How does a protein grip a surface where oily and charged side chains lie side by side? This largely helical site on the bacterial molecular chaperone DnaJ mixes phenylalanines and leucines with arginine, lysine and small polar groups. A binder, here a nanobody, has to cover the nonpolar parts while replacing the hydrogen bonds that buried polar groups lose with water.

Target sequence: MTKRSETFLSLVHSDPANPLFRFSLGQCLLQEGKAQDALIHLEKAAAAKADWMMPKILLGKCYLALGQKEPAKVVLQEALQCAVSQGHEDPEAELRVLLSQL

Starting nanobody: QVQLQESGGGLVQAGGSLRLSCAASGSTSRIEIMGWYRQAPGKEREQVAGINVDGSALYADSVKGRFTISRDNDTVYLQMNSLKPEDTAVYYCAAVPEYNGYDPSAYQYWGQGTQVTVSS

A model of the two together, with the target as the first chain:
């Protein structure tokens, strides 16, 4: 049986520089409970565009799943800055709650 | 197996707007990613925008702030505002269906392309 993440793995293999493919793979791997496998892909997606909020949020959650509280705080603060500057009210509220618990 | 039908291309003066649309059909599984690429004469095809099933969107730096991608199920749209002559290209719809366990292909499917011409 093939998991949903294998679709995105094939895409990343064919176009490794595409940040949306990287993000989608990382997102899917994290949803599958494979935080360690998701880590590199979410890191690459977050690094690809400094103003792209969603990979930073998922990378932070990925770090938390791996018990890495300090890197999680850093990237979630970056995501919060994106949410504030870009007017993303619901993500901003979620991020403030999440950061308060760290 | 996935068929992509683009529409909305054409000729427009600089500063104008166009809205492209693309409907996907024939897929037996959910379409995971939809997007728009473009290719100008003598240049490589480049990704303009993409959107996944969860609504996360990505834009090329050259179009950010001017173009908006959106999606309604298996139909993707590209609202193109403040068009410039350098936006002139053939625009291609692309789609990636979810792998369903019976077809091992994870290939991206392509539309035939629609011409967008922006005159100065």
């Amino acid at each position: 049986m093939t998991k949903r993440s294998e679709t995105f793995l094939s895409l990343v293999h064919s176009d490794p520089a595409n940040p949306l493919f990287r993000f989608s793979l990382g997102q899917c791997l994290l949803q599958e409970g494979k935080a360690q496998d998701a880590l590199i892909h979410l890191e690459k997606a977050a690094a690809a565009k400094a103003d792209w909020m969603m990979p930073k949020i998922l990378l932070g959650k990925c770090y938390l799943a791996l018990g890495q509280k300090e890197p999680a705080k850093v990237v979630l603060q970056e995501a919060l800055q994106c949410a504030v500057s870009q007017g993303h009210e619901d993500p901003e509220a979620e991020l403030r709650v999440l950061l308060s618990q760290l | 197996q996935v068929q992509l039908q683009e529409s909305g291309g054409g000729l427009v003066q600089a500063g104008g707007s166009l809205r492209l649309s693309c409907a996907a059909s024939g897929s037996t599984s959910r379409i995971e990613i939809m997007g728009w690429y473009r290719q100008a004469p003598g240049k490589e095809r480049e990704q303009v925008a993409g959107i996944n099933v969860d609504g996360s969107a990505l834009y090329a730096d050259s179009v950010k702030g001017r173009f908006t991608i959106s999606r309604d199920n298996d139909t993707v749209y590209l609202q193109m505002n403040s068009l410039k002559p350098e936006d002139t290209a053939v625009y291609y719809c692309a789609a990636v269906p979810e792998y369903n366990g019976y077809d091992p292909s994870a290939y991206q499917y392509w539309g035939q392309g629609t011409q967008v011409t922006v005159s100065s």

Every structure and binding effect described here is computed, and none is measured. Residues are numbered sequentially along each chain, without an antibody numbering scheme. Each round edits the working design, meaning the best one so far.

Round 1. Binder V96, in CDR3, rests against target L11. What does V96F do?

Prediction: The edit is predicted to stabilize the complex and enters the working design. F96 keeps the contact with target L11 and also reaches F21. The larger side chain probably covers nonpolar surface that valine is too short to reach.

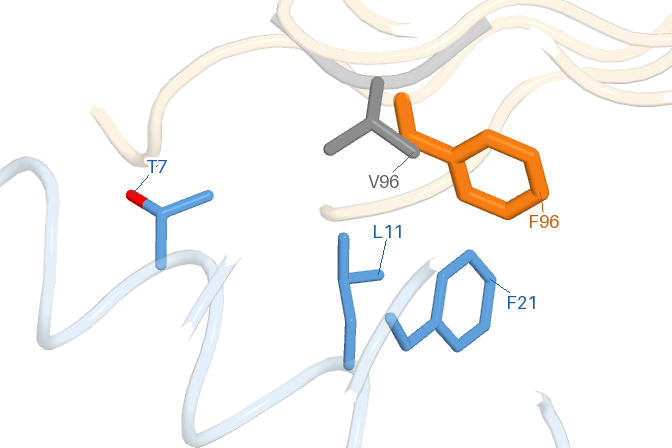
V96F with target T7, L11 and F21, showing the old side chain in gray, the new one in orange and target residues in blue. Dashes in these pictures mark polar contacts in a single prediction; the description keeps to bonds found in a majority of the models.

Round 2. In CDR2, binder N52 hydrogen-bonds to target S24 and Q27. How does N52K fare?

Prediction: Predicted affinity decreases sharply, so N52 stays. The variant cannot be placed reliably on the target, leaving its contacts unknown. A long, charged lysine probably cannot reproduce the bonds of a short amide.

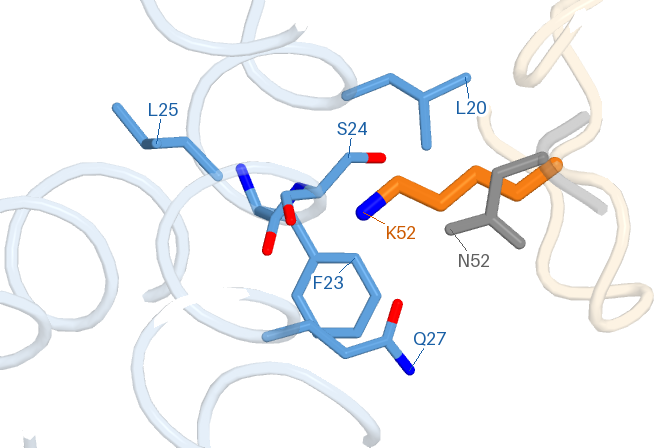
N52K overlaid on the earlier design's pose, with target L20, F23, S24, L25 and Q27.

Round 3. Binder D54, in CDR2, forms a salt bridge with target R4 and a hydrogen bond with Q27. What follows from D54F?

Prediction: The edit is computed to be strongly favorable and is kept. The ring lies against target R4, F8, Q27, C28 and Q31. Binder E32 gains contact with target T7, binder V53 meets target R4, and binder S56 now bonds to target Q27, while binder Y59 loses its backbone bond to target K49. Filling this broad patch likely outweighs a salt bridge that must compete with water.

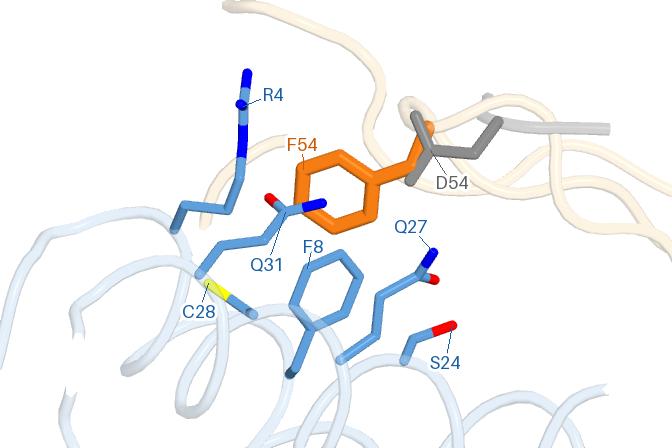
D54F with target R4, F8, S24, Q27, C28 and Q31.

Round 4. In CDR2, binder S56 touches target F23 and bonds to Q27, while binder L58 lies against target P19, L20, K49 and W52. What do S56A and L58D do together?

Prediction: Predicted affinity is essentially unchanged, and neither edit is kept. A56 retains target F23 but loses the hydrogen bond. D58 gives up target P19 and forms a salt bridge with target K49, as binder D61 loses its own. Binder Y59 regains its backbone bond, and binder I33 reaches target L11. Gains and losses may simply cancel.

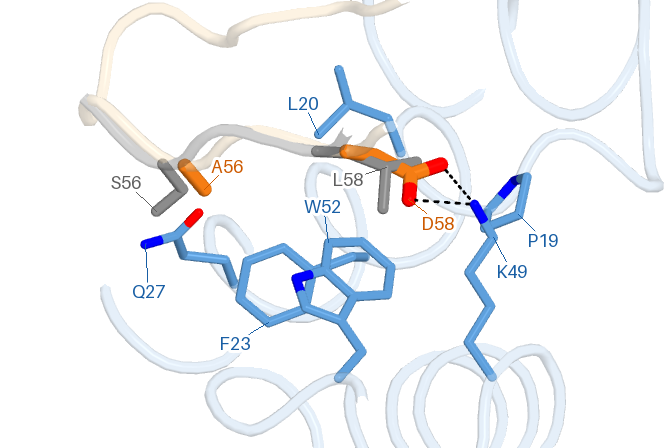
S56A and L58D with target P19, L20, F23, Q27, K49 and W52.

Round 5. Binder N52 bonds to target S24 and Q27, and its CDR2 neighbor V53 leans on target R4. What is the effect of N52Y with V53W?

Prediction: The pair is predicted to destabilize the complex severely and is dropped. No trustworthy binding geometry emerges. Two large rings may crowd this part of the interface, though their separate effects are unknown.

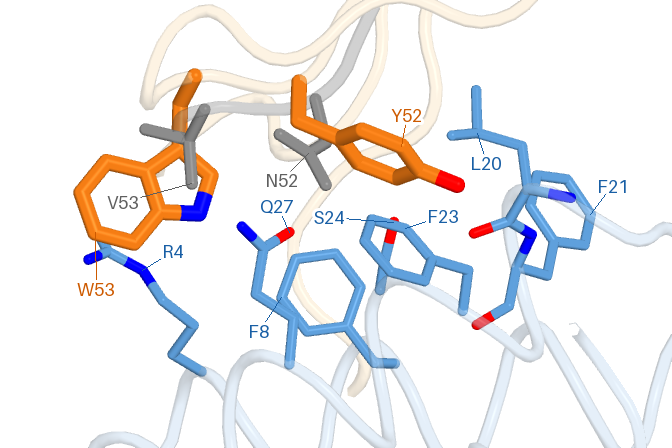
N52Y and V53W overlaid on the earlier design's pose, with target residues including R4, F8, S24 and Q27.

Round 6. Binder V53 contacts target R4. In CDR3, binder Y99 lies along target E6, T7 and S10, with a backbone hydrogen bond to T7. What happens with V53S and Y99S?

Prediction: Predicted affinity increases, and both edits join the working design. S53 hydrogen-bonds to target R4. S99 sheds the ring's contacts but keeps the backbone bond, and binder E32 loses touch with target T7. A small hydroxyl plausibly suits the arginine, but either edit could account for the gain.

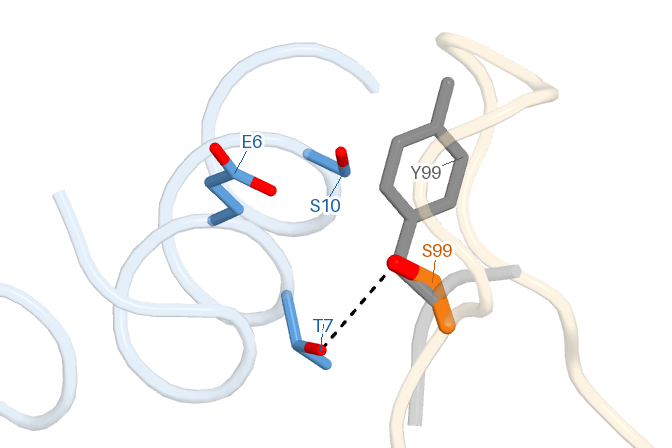
Y99S with target E6, T7 and S10.

Round 7. Binder S105, in CDR3, has no consistent contact with the target. What does S105V do?

Prediction: The predicted effect is neutral, and S105 stays. Valine finds no lasting partner either, which probably explains the result. A backbone bond appears between binder P104 and target S10 without evident benefit.

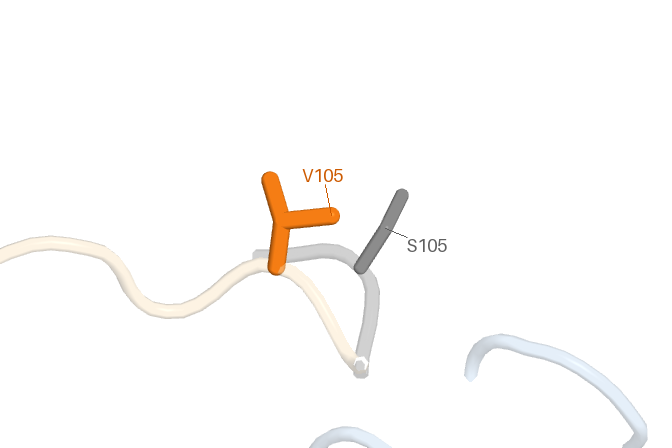
S105V, with no target residue near enough to draw.

Round 8. Binder A57, in CDR2, only grazes target W52. How does A57T fare?

Prediction: Predicted affinity holds about level, so the edit is set aside. Threonine makes the same marginal contact, suggesting that its extra atoms find little to engage.

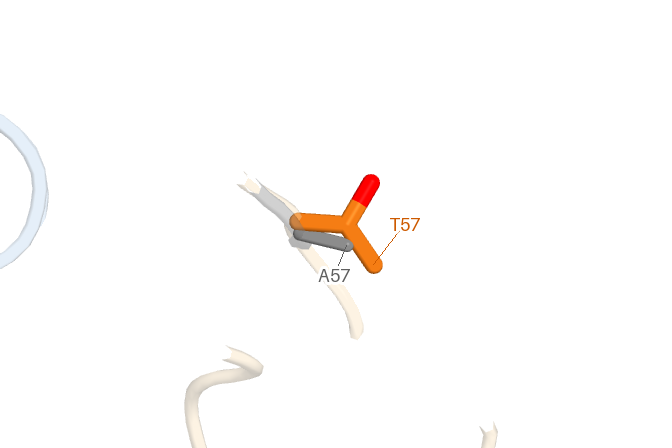
A57T, with no target residue close enough to be shown.

Round 9. Binder P104, in CDR3, lacks a steady target partner in the working design. What follows from P104G?

Prediction: The edit is computed to be neutral and is not kept. The G104 backbone bonds to target S10, and binder N52 adds packing against target S24. The cost of ordering a flexible glycine may offset these contacts.

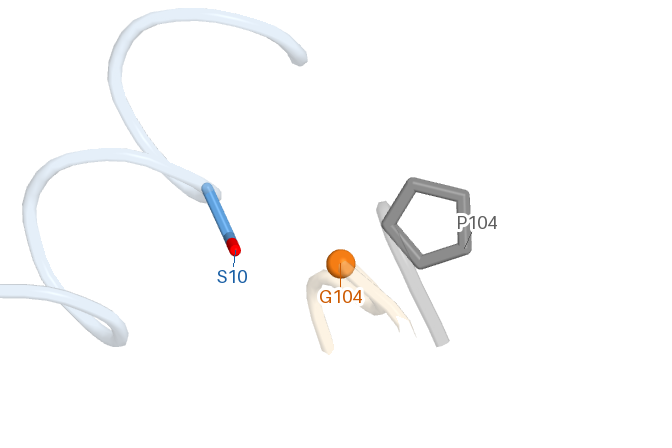
P104G with target S10.

Round 10. The amide of binder N52 bonds to target S24 and Q27. What is the effect of N52L?

Prediction: The predicted effect is strongly negative, and N52 remains. The variant's position on the target is uncertain. Leucine is close to asparagine in size, but its side chain cannot hydrogen-bond. Together with the lysine and tyrosine variants, this suggests that the position needs both compactness and polarity.

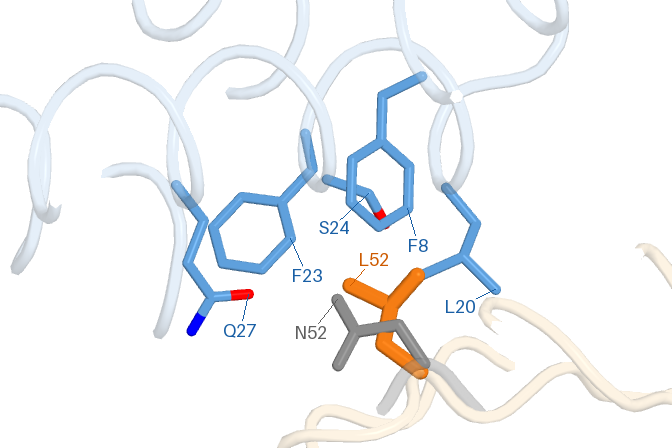
N52L overlaid on the earlier design's pose, with target F8, L20, F23, S24 and Q27.

Round 11. Binder S53 hydrogen-bonds to target R4. What does S53E do?

Prediction: The edit is predicted to destabilize the complex greatly and is discarded. Despite their opposite charges, E53 hardly meets target R4, and no salt bridge replaces the lost bond. Glutamate may be too long for this spot, or unwelcome near binder E32, which already pairs with that arginine.

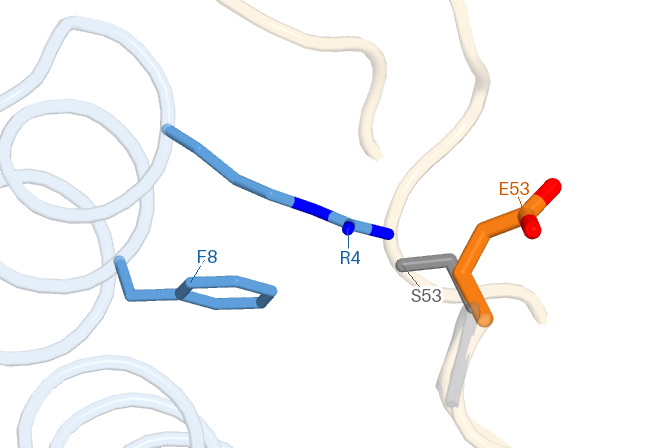
S53E with target R4 and F8.

Round 12. Binder Y59, in CDR2, brushes target K49, while binder F96 sits against target L11 and F21. What happens with Y59F and F96M?

Prediction: Predicted affinity stays about the same, and the working design is unchanged. Both new residues keep their predecessors' contacts. Binder E98 gains a bond to the backbone of target R4, the backbone of binder A106 bonds to target S10, and binder Q108 touches target L11. Methionine seems long and nonpolar enough to span the same patch as phenylalanine.

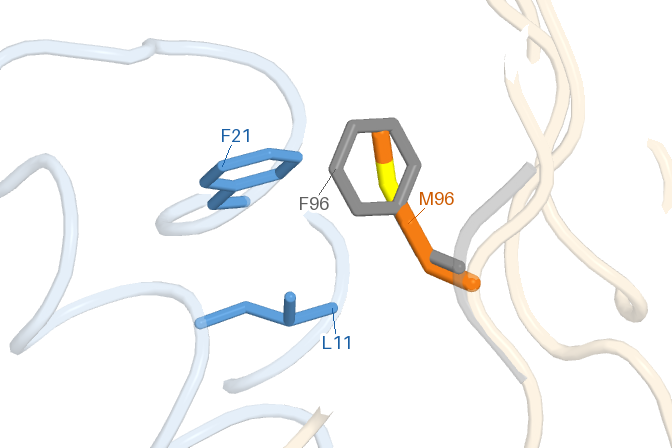
F96M with target L11 and F21.

Round 13. Binder G50, in CDR2, lightly touches target L20, and binder N100, in CDR3, just reaches target K3. How do G50Q and N100H fare?

Prediction: The pair is computed to be highly unfavorable and is dropped. Q50 bonds to target N18, while H100 has no stable partner. Binder E98 shifts from target K3 to T7, and binder E32 loses its packing against target R4. Adding a side chain at position 50 may displace the binder, but neither edit is tested alone.

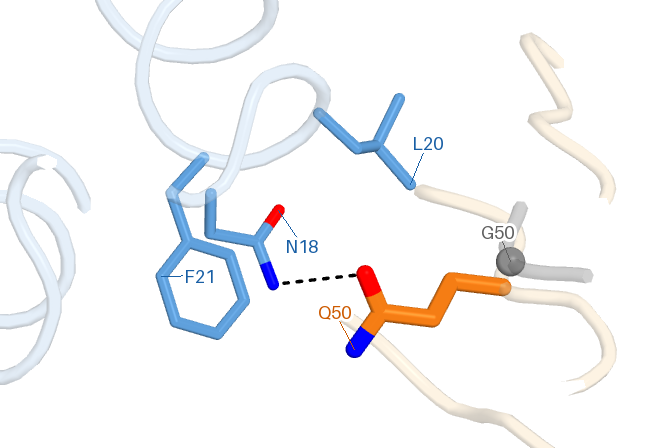
G50Q with target N18, L20 and F21.

Round 14. Binder L58 contacts target P19, L20, K49 and W52, and binder Y59 skims target K49. What do L58F and Y59N do?

Prediction: The predicted effect is negligible, and neither edit is carried forward. F58 meets the same target residues as leucine, and N59 remains peripheral. This end of the interface appears to accept varied side chains.

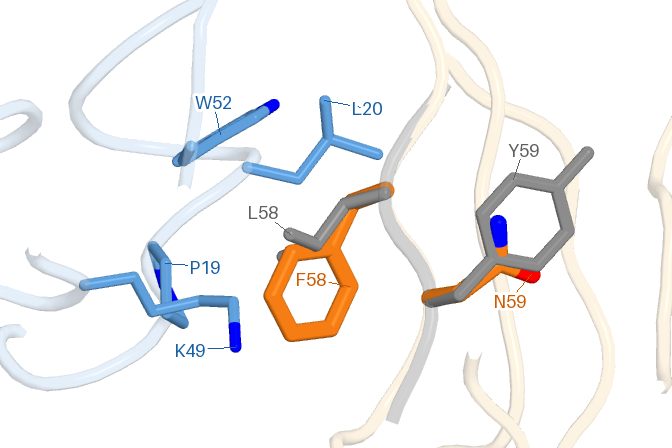
L58F and Y59N with target P19, L20, K49 and W52.

Round 15. Binder E32, in CDR1, lies against target R4 and F8 and forms a salt bridge with R4. Binder S53 bonds to the same arginine. What follows from E32D with S53Y?

Prediction: Predicted affinity decreases steeply, and both edits are rejected. D32 keeps only target F8, Y53 rests on target R4 without a hydrogen bond, and binder I33 loses target L20. Aspartate is probably too short for the salt bridge and tyrosine too bulky to act like serine, though the blame cannot be apportioned.

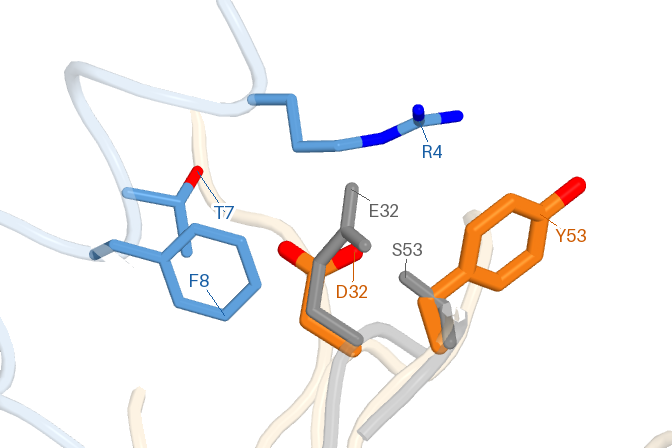
E32D and S53Y with target R4, T7 and F8.

Round 16. Binder I33, in CDR1, nestles among target F8, L20 and F21. What is the effect of I33Q?

Prediction: The edit is computed to be unfavorable, so I33 stays. Q33 keeps target L20 and F21 and bonds to S24 but loses F8, while binder E32 regains target T7. The new bond probably does not repay the cost of burying an amide among nonpolar groups.

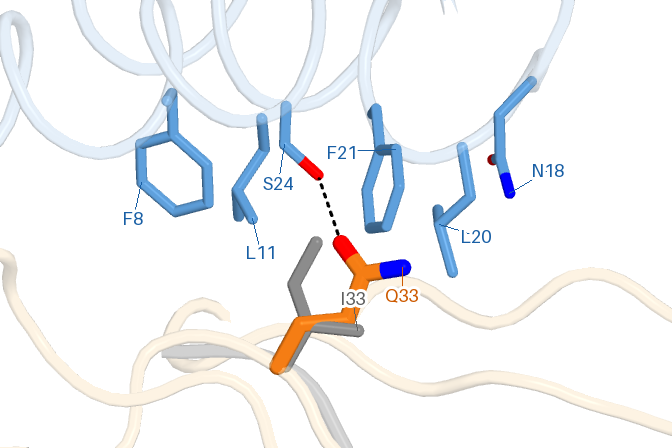
I33Q with target F8, L11, N18, L20, F21 and S24.

The best design overall carries V53S, D54F, V96F and Y99S. Its predicted affinity is far above that of the starting nanobody, and its interface is modelled with confidence.

Final sequence: QVQLQESGGGLVQAGGSLRLSCAASGSTSRIEIMGWYRQAPGKEREQVAGINSFGSALYADSVKGRFTISRDNDTVYLQMNSLKPEDTAVYYCAAFPESNGYDPSAYQYWGQGTQVTVSS

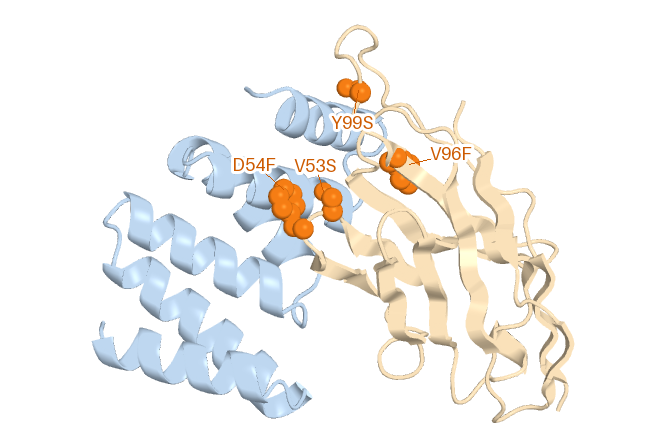
The whole final complex, with the target in pale blue, the binder in pale orange and side chains that differ from the start as orange spheres.

Against this target, the predictions favor nonpolar side chains over the hydrophobic patches: binder F54 beside target F8 and C28, binder I33 among target F8, L20 and F21, and a large residue at binder position 96, phenylalanine or perhaps methionine, across target L11 and F21. They also favor polar partners of the proper length, with binder N52 bonding to target S24 and Q27, and binder E32 and S53 holding target R4. Binder positions 56 to 59, 104 and 105 tolerate the edits tried but gain nothing from them.

The predictions argue against replacing binder N52, making position 33 polar or putting glutamate at 53. Less certainly, because the edits come in pairs, they disfavor bulk at binder positions 50 and 53 and a shorter acid at 32. An added hydrogen bond or a nearby opposite charge is not enough to raise predicted affinity here: the side chain also has to fit.